User: The target is an ester cyclase from Parachlamydia acanthamoebae.

Target sequence: MDNLPHLKLIGEEFQERIWNKKDLSAIDDLLHPDAIIHSLLGNFQGRELMKNVVKTWLKAFPNLSVKNIFVVCERDVVVTNWRCSANHQGEFKNKKPTGRPISFSGVSMYRIKNDKIIEYWSYFDVQHILNQIG

Starting binder: FDLSPAAGGDLETILKGIRPQLEDMLRRYEEAGDPENEALIANLREQIRNVEDLIEEVRAAKQ

Computed backbone of the complex, before any changes:
Amino acid sequence: MDNLPHLKLIGEEFQERIWNKKDLSAIDDLLHPDAIIHSLLGNFQGRELMKNVVKTWLKAFPNLSVKNIFVVCERDVVVTNWRCSANHQGEFKNKKPTGRPISFSGVSMYRIKNDKIIEYWSYFDVQHILNQIG
Amino acid sequence: FDLSPAAGGDLETILKGIRPQLEDMLRRYEEAGDPENEALIANLREQIRNVEDLIEEVRAAKQ
Repeated sequence: MDNLPHLKLIGEEFQERIWNKKDLSAIDDLLHPDAIIHSLLGNFQGRELMKNVVKTWLKAFPNLSVKNIFVVCERDVVVTNWRCSANHQGEFKNKKPTGRPISFSGVSMYRIKNDKIIEYWSYFDVQHILNQIG
Repeated sequence: FDLSPAAGGDLETILKGIRPQLEDMLRRYEEAGDPENEALIANLREQIRNVEDLIEEVRAAKQ
């Protein structure tokens, strides 16, 4: 049974390695192969679909940077409230790259069992991103 | 999503901070009336239900 500081580190490591370090092997290390992912852009399951989603984001925003405002862990759930900044340098939602800077905030939640993320939620305002890229 | 008022709170407080922001997004997307947002609106309704379920799960664990 993992203690709360350890669970917190798993959530933080997943976020840091994926989004800041662009290291998709974190999905193999930390995401359960049957993990369920809930996002406003779509719900899906498993490591391969998660890798494809991450690649799509990083292609559109290769300099994406995420910084946590706060991190909380209770029972088996880690929550990160974060701010993301990037430049629109690839296709996103059928819009050609504009070069424009974007900044938006969101929340990610991770349910962890046996040191693997088994359920993941992501919340952010999709329209806020689209308004910034034109 | 600015959860500054919920910063330092427990999971229940954070979840209760998330719900109204999703509800505000839903209201704005519905008021825009863009038919291209129908799937996003449906998914957003599902995410609101998920947050409500998590709130109840957390409350039950405290009893």

Reply: All structures and binding changes discussed here are computed predictions, not experimental observations.

User: The first mutant has L15->I in helix 1, with E46->W and L54->G in helix 2. L15 packs against target M109, E46 hydrogen-bonds to target N43, and L54 rests on target W121. Does it improve predicted recognition?

Reply: No, predicted recognition worsens sharply, so the starting binder remains the reference. I15 still meets M109, but W46 and G54 make no lasting contact. Glycine uncovers W121 and tends to weaken helices, a plausible cause, though the mutations are not separated.

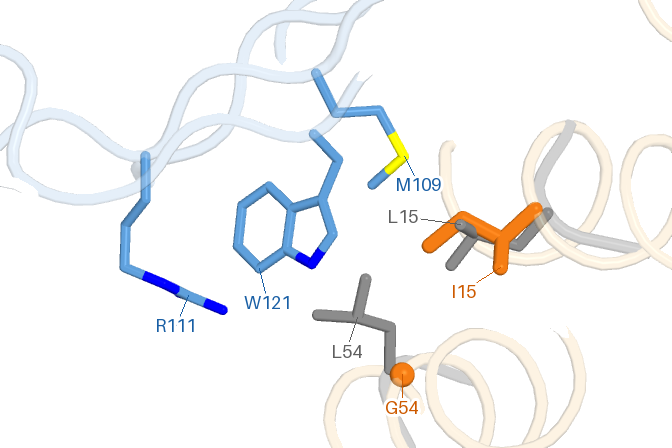
L54->G and L15->I near target M109, R111 and W121, with old side chains gray, new ones orange and target residues blue. In every panel, a dashed line is a polar contact in that particular model; the text goes by what most predictions agree on, which may be fewer bonds.

User: Suppose Q47->N and N50->L are present in helix 2. Q47 touches target H38, L40 and Y123 and hydrogen-bonds to target N43; N50 grazes target H38 and W121. Is the binder predicted to be poorer?

Reply: No, better, and it becomes the reference. N47 hydrogen-bonds to target Y123 and the S39 backbone, while L50 packs against H38. The shorter amide and added hydrophobic contact may both help.

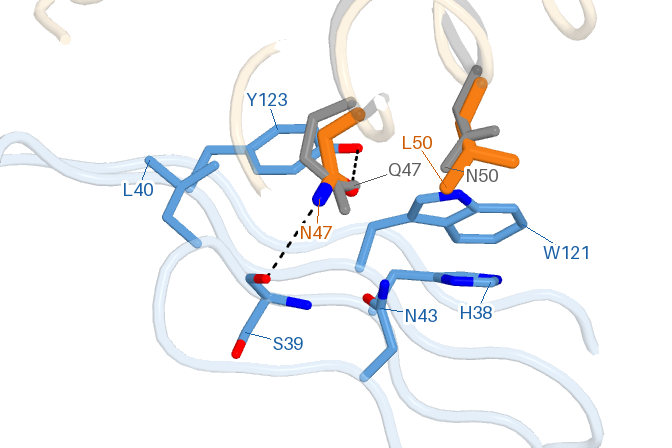
Q47->N and N50->L near target H38, S39, L40 and Y123.

User: Next come F1->M in the N-terminal loop, with N37->F and V58->A in helix 2. F1 lies on target G106, V107 and Y123, its backbone bonded to S105. N37 has no stable contact, and V58 brushes target E74. How does this stack up against the reference?

Reply: Ahead of it in predicted binding, so these mutations are carried forward too. M1 adds target F124 and backbone hydrogen bonds with N81 and S105, F37 covers target Q127 and L130, and A58 only skims target R75. Flexible methionine may seat the terminus better, but the credit belongs to the set.

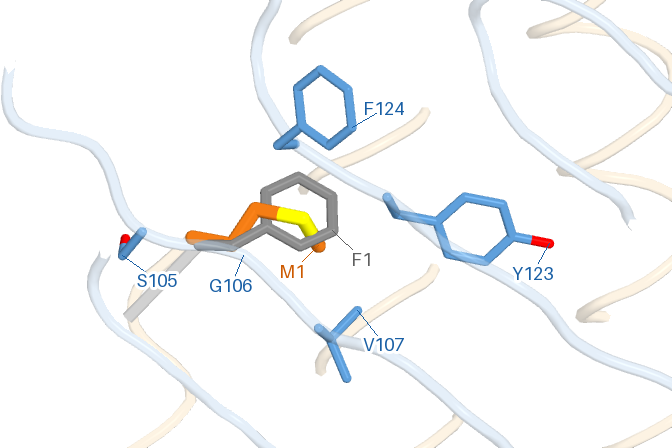
F1->M near target S105, G106, V107, Y123 and F124.

User: Loop residue A7 touches target F70, M25 in helix 1 touches target F124 and D125, and L50 touches target H38. Is A7->D with M25->V and L50->Y an expected affinity gain?

Reply: No, it reduces predicted affinity. D7 keeps F70 and Y50 adds target W121, but V25 hardly reaches D125. Valine's shorter reach, or a charge beside the F70 ring, could be responsible.

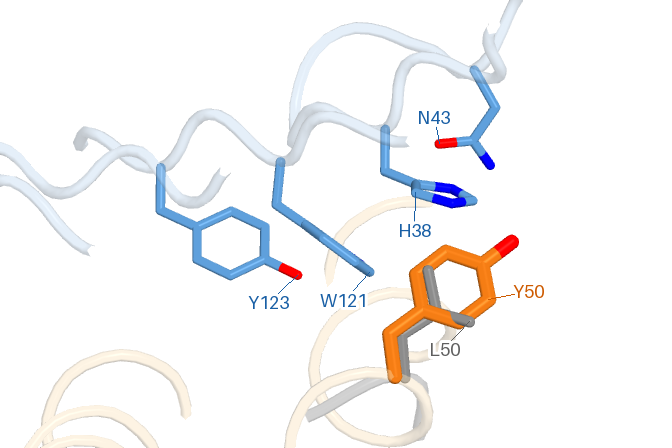
L50->Y near target H38 and W121.

User: L22 in helix 1 packs against target Y123. E57 in helix 2 forms salt bridges with target R75 and R111, though near D76. Determine whether predicted binding rises after L22->E and E57->K.

Reply: No, it falls steeply in the model. E22 still touches Y123, but K57 loses the salt bridges. A positive charge facing arginines and a carboxylate in a hydrophobic spot are both likely liabilities.

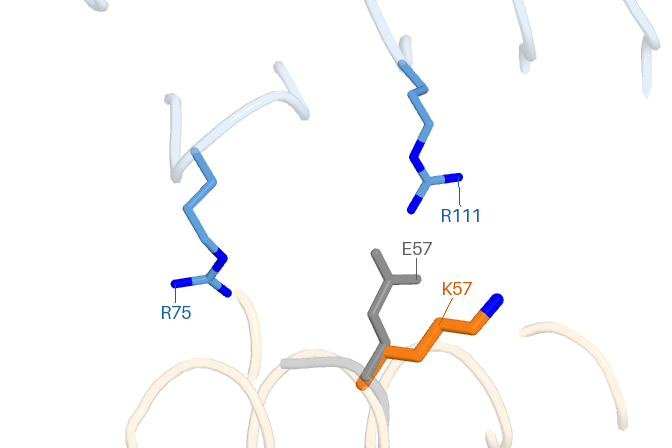
E57->K near target R75 and R111.

User: Loop residue S4 grazes target I69, F70 and N81, E23 in helix 1 has no steady partner, and F37 covers target Q127 and L130. Is the S4->E, E23->Q, F37->N mutant better, worse or the same?

Reply: About the same in the prediction, so the reference stays. E4 packs against I69 and pairs with target R83, Q23 stays free, and N37 just brushes Q127. Binder M1 loses its bonds to target N81 and S105, so gains and losses may cancel.

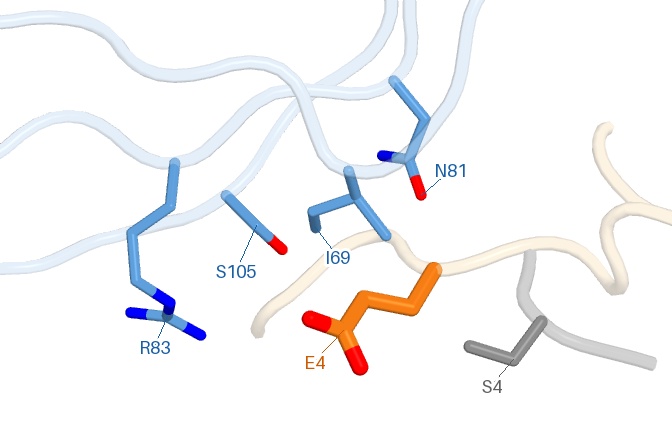
S4->E near target I69, N81 and R83, with the old binder laid onto the new pose.

User: L22 and N47 both touch target Y123, N47 also hydrogen-bonding to it, and E57 pairs with target R75 and R111. Do L22->Y, N47->Q and E57->S improve predicted recognition?

Reply: No, it is predicted to worsen greatly. Y22 adds contact with target F124, but Q47 trades Y123 for target S39 and N43, and S57 forms no salt bridge. Losing the glutamate again is a likely contributor.

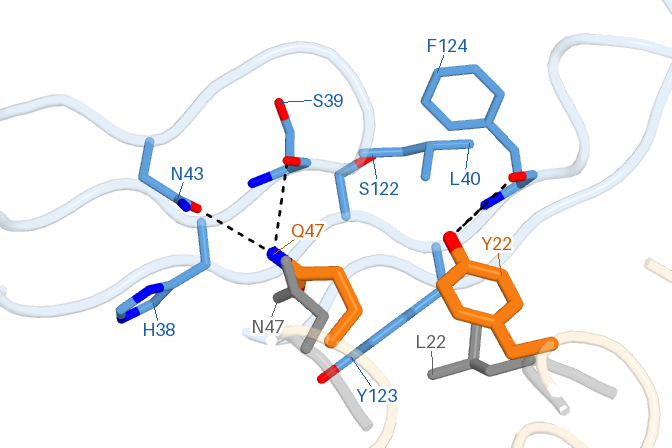
N47->Q and L22->Y near target S39, N43, Y123 and F124.

User: Suppose Q21->E and E31->A are present, at helix 1 positions with no stable target contact. Would the binder be poorer?

Reply: No, it is predicted to be about as good, and the reference is unchanged. Neither new residue engages the target, which probably explains the tolerance.

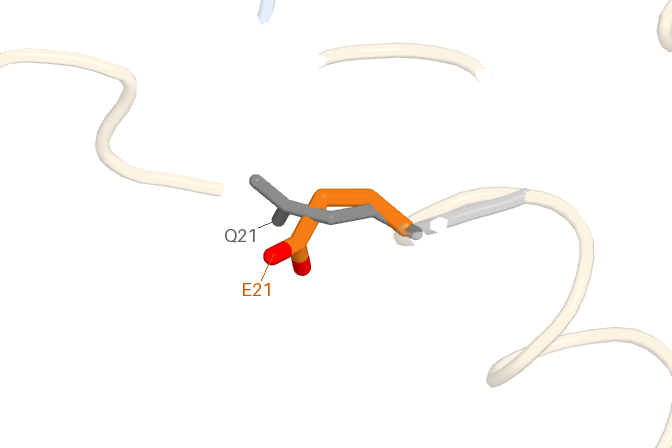
Q21->E, with no target residue close enough to draw.

User: In the loop, L3 packs against target F70, N81 and V107, and D10 sits near like-charged target E74. I18 in helix 1 touches target V107, M109 and Y123. How does L3->W with D10->G and I18->F compare with the reference?

Reply: Far behind it in predicted binding. W3 keeps only V107, F18 loses M109, and binder M1 loses part of its grip. The large rings probably fit this strand surface poorly, outweighing any repulsion that G10 relieves.

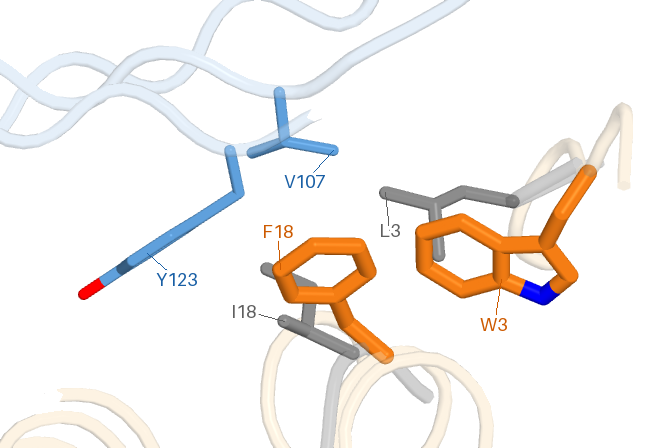
L3->W and I18->F near target V107 and Y123, with the old binder laid onto the new pose.

User: In helix 2, binder N43 hydrogen-bonds to the backbone of target L40, N47 bonds to target Y123, and A58 skims target R75. Is N43->M with N47->A and A58->E an expected affinity gain?

Reply: No, predicted affinity drops heavily. The model cannot place this mutant reliably, so its contacts are unknown. Removing the hydrogen-bonding amides may unseat the helix, but that is an inference.

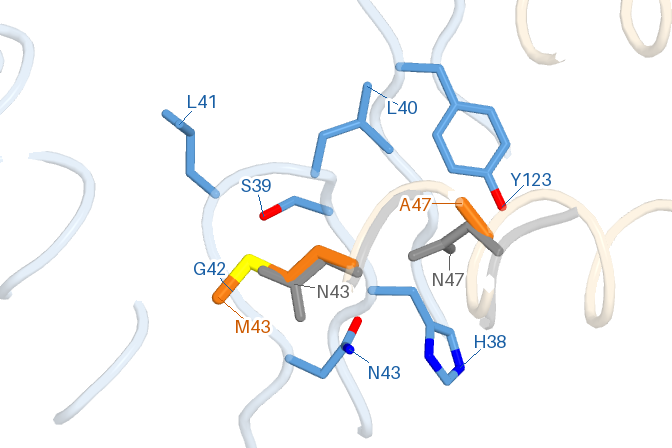
N43->M and N47->A near target L40 and Y123, with the mutant laid onto the reference pose.

User: Also in helix 2, F37 covers target Q127 and L130, L44 touches target L40, and E46 grazes target N43. Determine whether predicted binding rises after F37->L, L44->A and E46->V.

Reply: No, it stays roughly flat in the model, and the reference stands. L37, A44 and V46 only brush Q127, L40 and N43, respectively. The packing of F37 and L44 appears dispensable.

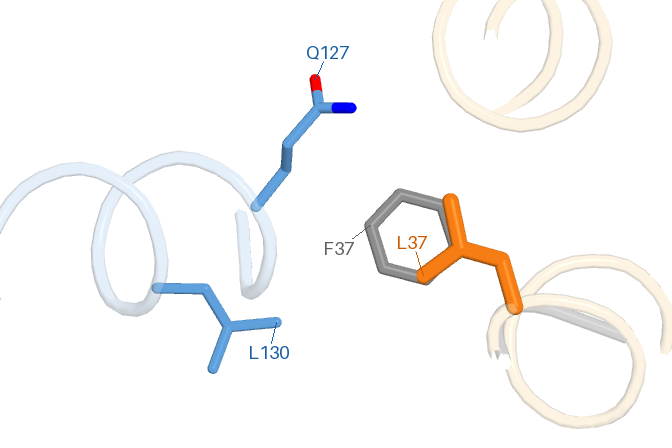
F37->L near target Q127 and L130.

User: In helix 1, L11 touches target E74 and V77, while Y29 hydrogen-bonds to target D125 and the V126 and Q127 backbone. E57 pairs with target R75 and R111. Is L11->I, Y29->D, E57->I better, worse or the same?

Reply: Much worse, by prediction. I11 adds target V79, but D29 loses the hydrogen bonds and brings a like charge toward D125, while I57 has no partner. Losing polar anchors on both helices probably explains it.

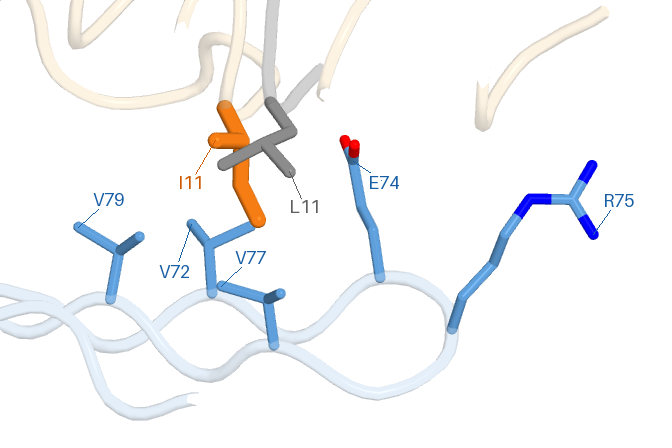
L11->I near target E74, V77 and V79.

User: A7 touches target F70, M25 lies on target F124 and D125, and Y29 bonds to target D125, V126 and Q127. Do A7->M, M25->K and Y29->H improve predicted recognition?

Reply: No, predicted recognition worsens. M7 and H29 make no steady contact. K25 forms a salt bridge with D125, but binder R28 loses its own, so the new pair seems only to replace an old one while the tyrosine's bonds disappear.

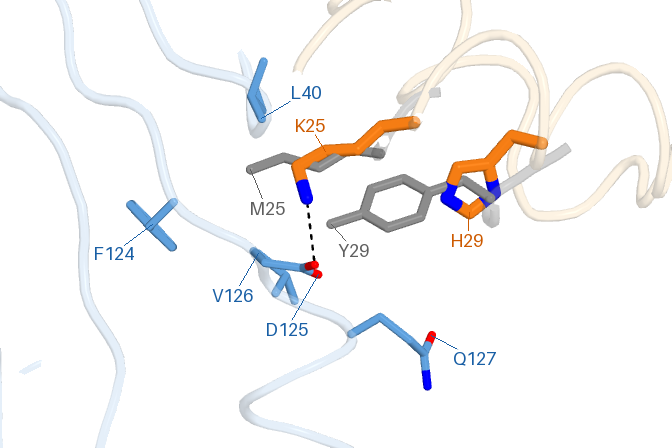
M25->K and Y29->H near target F124, D125 and Q127.

User: Suppose L40->E and L44->G are present in helix 2. Binder L40 packs against target L41 and V126, and L44 against the target's own L40. Would the binder be poorer?

Reply: No, it is expected to bind about as well, leaving the reference in place. E40 retains the packing and adds a salt bridge with target K93, perhaps offsetting the contact G44 gives up.

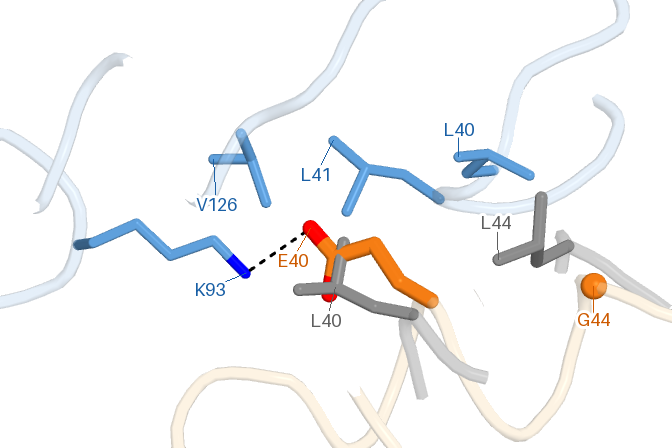
L40->E and L44->G near target L40, L41, K93 and V126.

User: L44 touches target L40, and E46 grazes target N43. How does L44->R with E46->L stack up against the reference?

Reply: Behind it, in the prediction. R44 only skims target L40 and F124, and L46 skims N43. Since small residues at 44 are tolerated, lost packing is an unlikely cause; a bulky charge beside hydrophobic residues may be, though L46 could contribute.

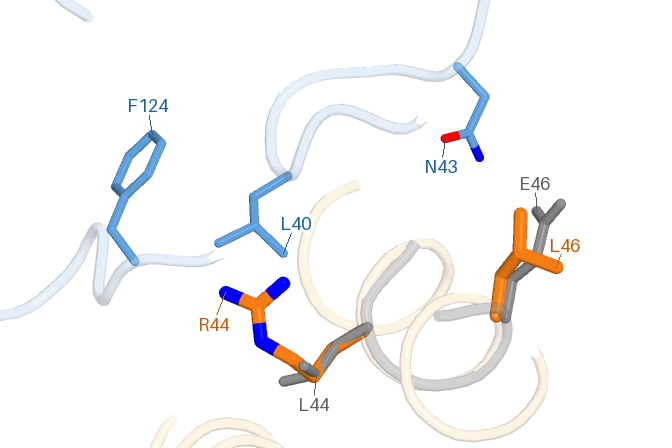
L44->R and E46->L near target L40, N43 and F124.

User: L15 touches target M109, Y29 bonds to target D125, V126 and Q127, and N47 bonds to target Y123. Is L15->F with Y29->R and N47->E an expected affinity gain?

Reply: No, it lowers predicted affinity. F15 keeps M109, and E47 bonds to Y123 and target N43. R29 pairs with D125 but loses the backbone bonds, suggesting that charge cannot substitute for tyrosine's fit.

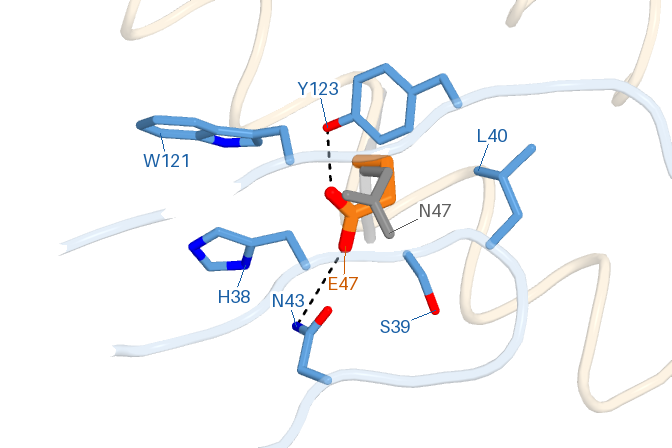
N47->E near target L40, N43 and Y123.

User: L22 packs against target Y123, and L50 against target H38. Determine whether predicted binding rises after L22->I and L50->F.

Reply: No, it falls in the model. I22 keeps Y123 and F50 adds target W121, so these contacts do not explain the drop. As with Y50, binder I18 loses target M109, hinting that a ring here shifts the binder.

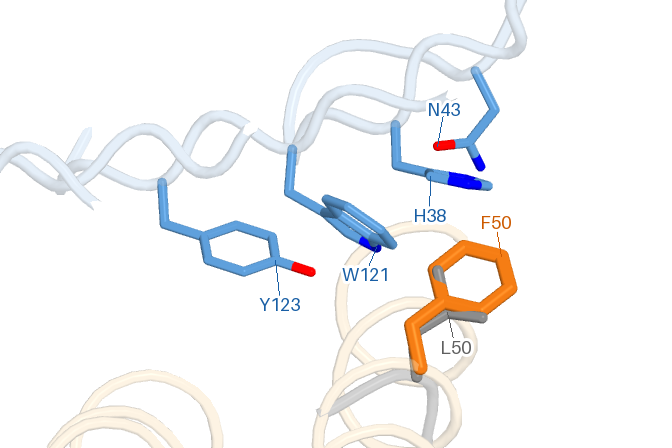
L50->F near target H38 and W121.

User: Which design is best overall, and what does this target want?

Reply: The best predicted binder carries F1->M, N37->F, Q47->N, N50->L and V58->A.

Final binder: MDLSPAAGGDLETILKGIRPQLEDMLRRYEEAGDPEFEALIANLRENIRLVEDLIEEARAAKQ

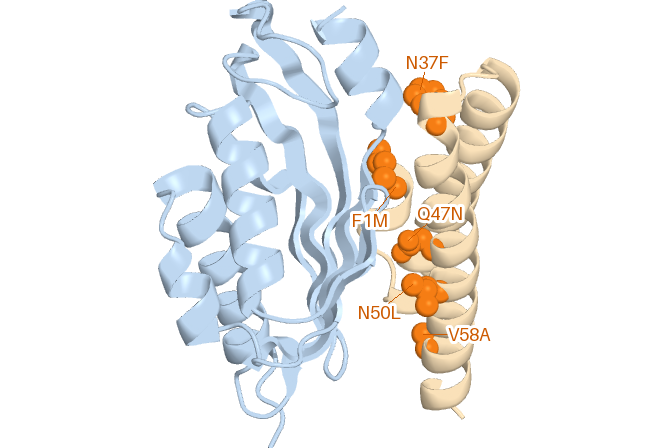
The final complex, target pale blue and binder pale orange, with side chains that differ from the start as orange spheres.

The predictions favor aliphatic side chains over the target's strands: binder M1, L3, L11, L15, I18 and L22 across F70, V77, V107, M109 and Y123, with L50 on H38 and L54 on W121. They also favor keeping M25 against target F124.

Around that core, they favor well-placed polar groups: binder E57 facing target R75 and R111, Y29 and R28 at target D125 and Q127, and asparagines at 43 and 47 bonding to the target's L40 backbone and Y123. Binder positions 21, 23, 31, 37 and 40 appear more forgiving, and 44 accepts small residues.

The predictions argue against replacing E57 or Y29, adding rings at 3, 18 or 50, charging 22, and placing arginine at 44 or glycine at 54. Every mutant combines mutations, so these preferences for single positions remain inferences.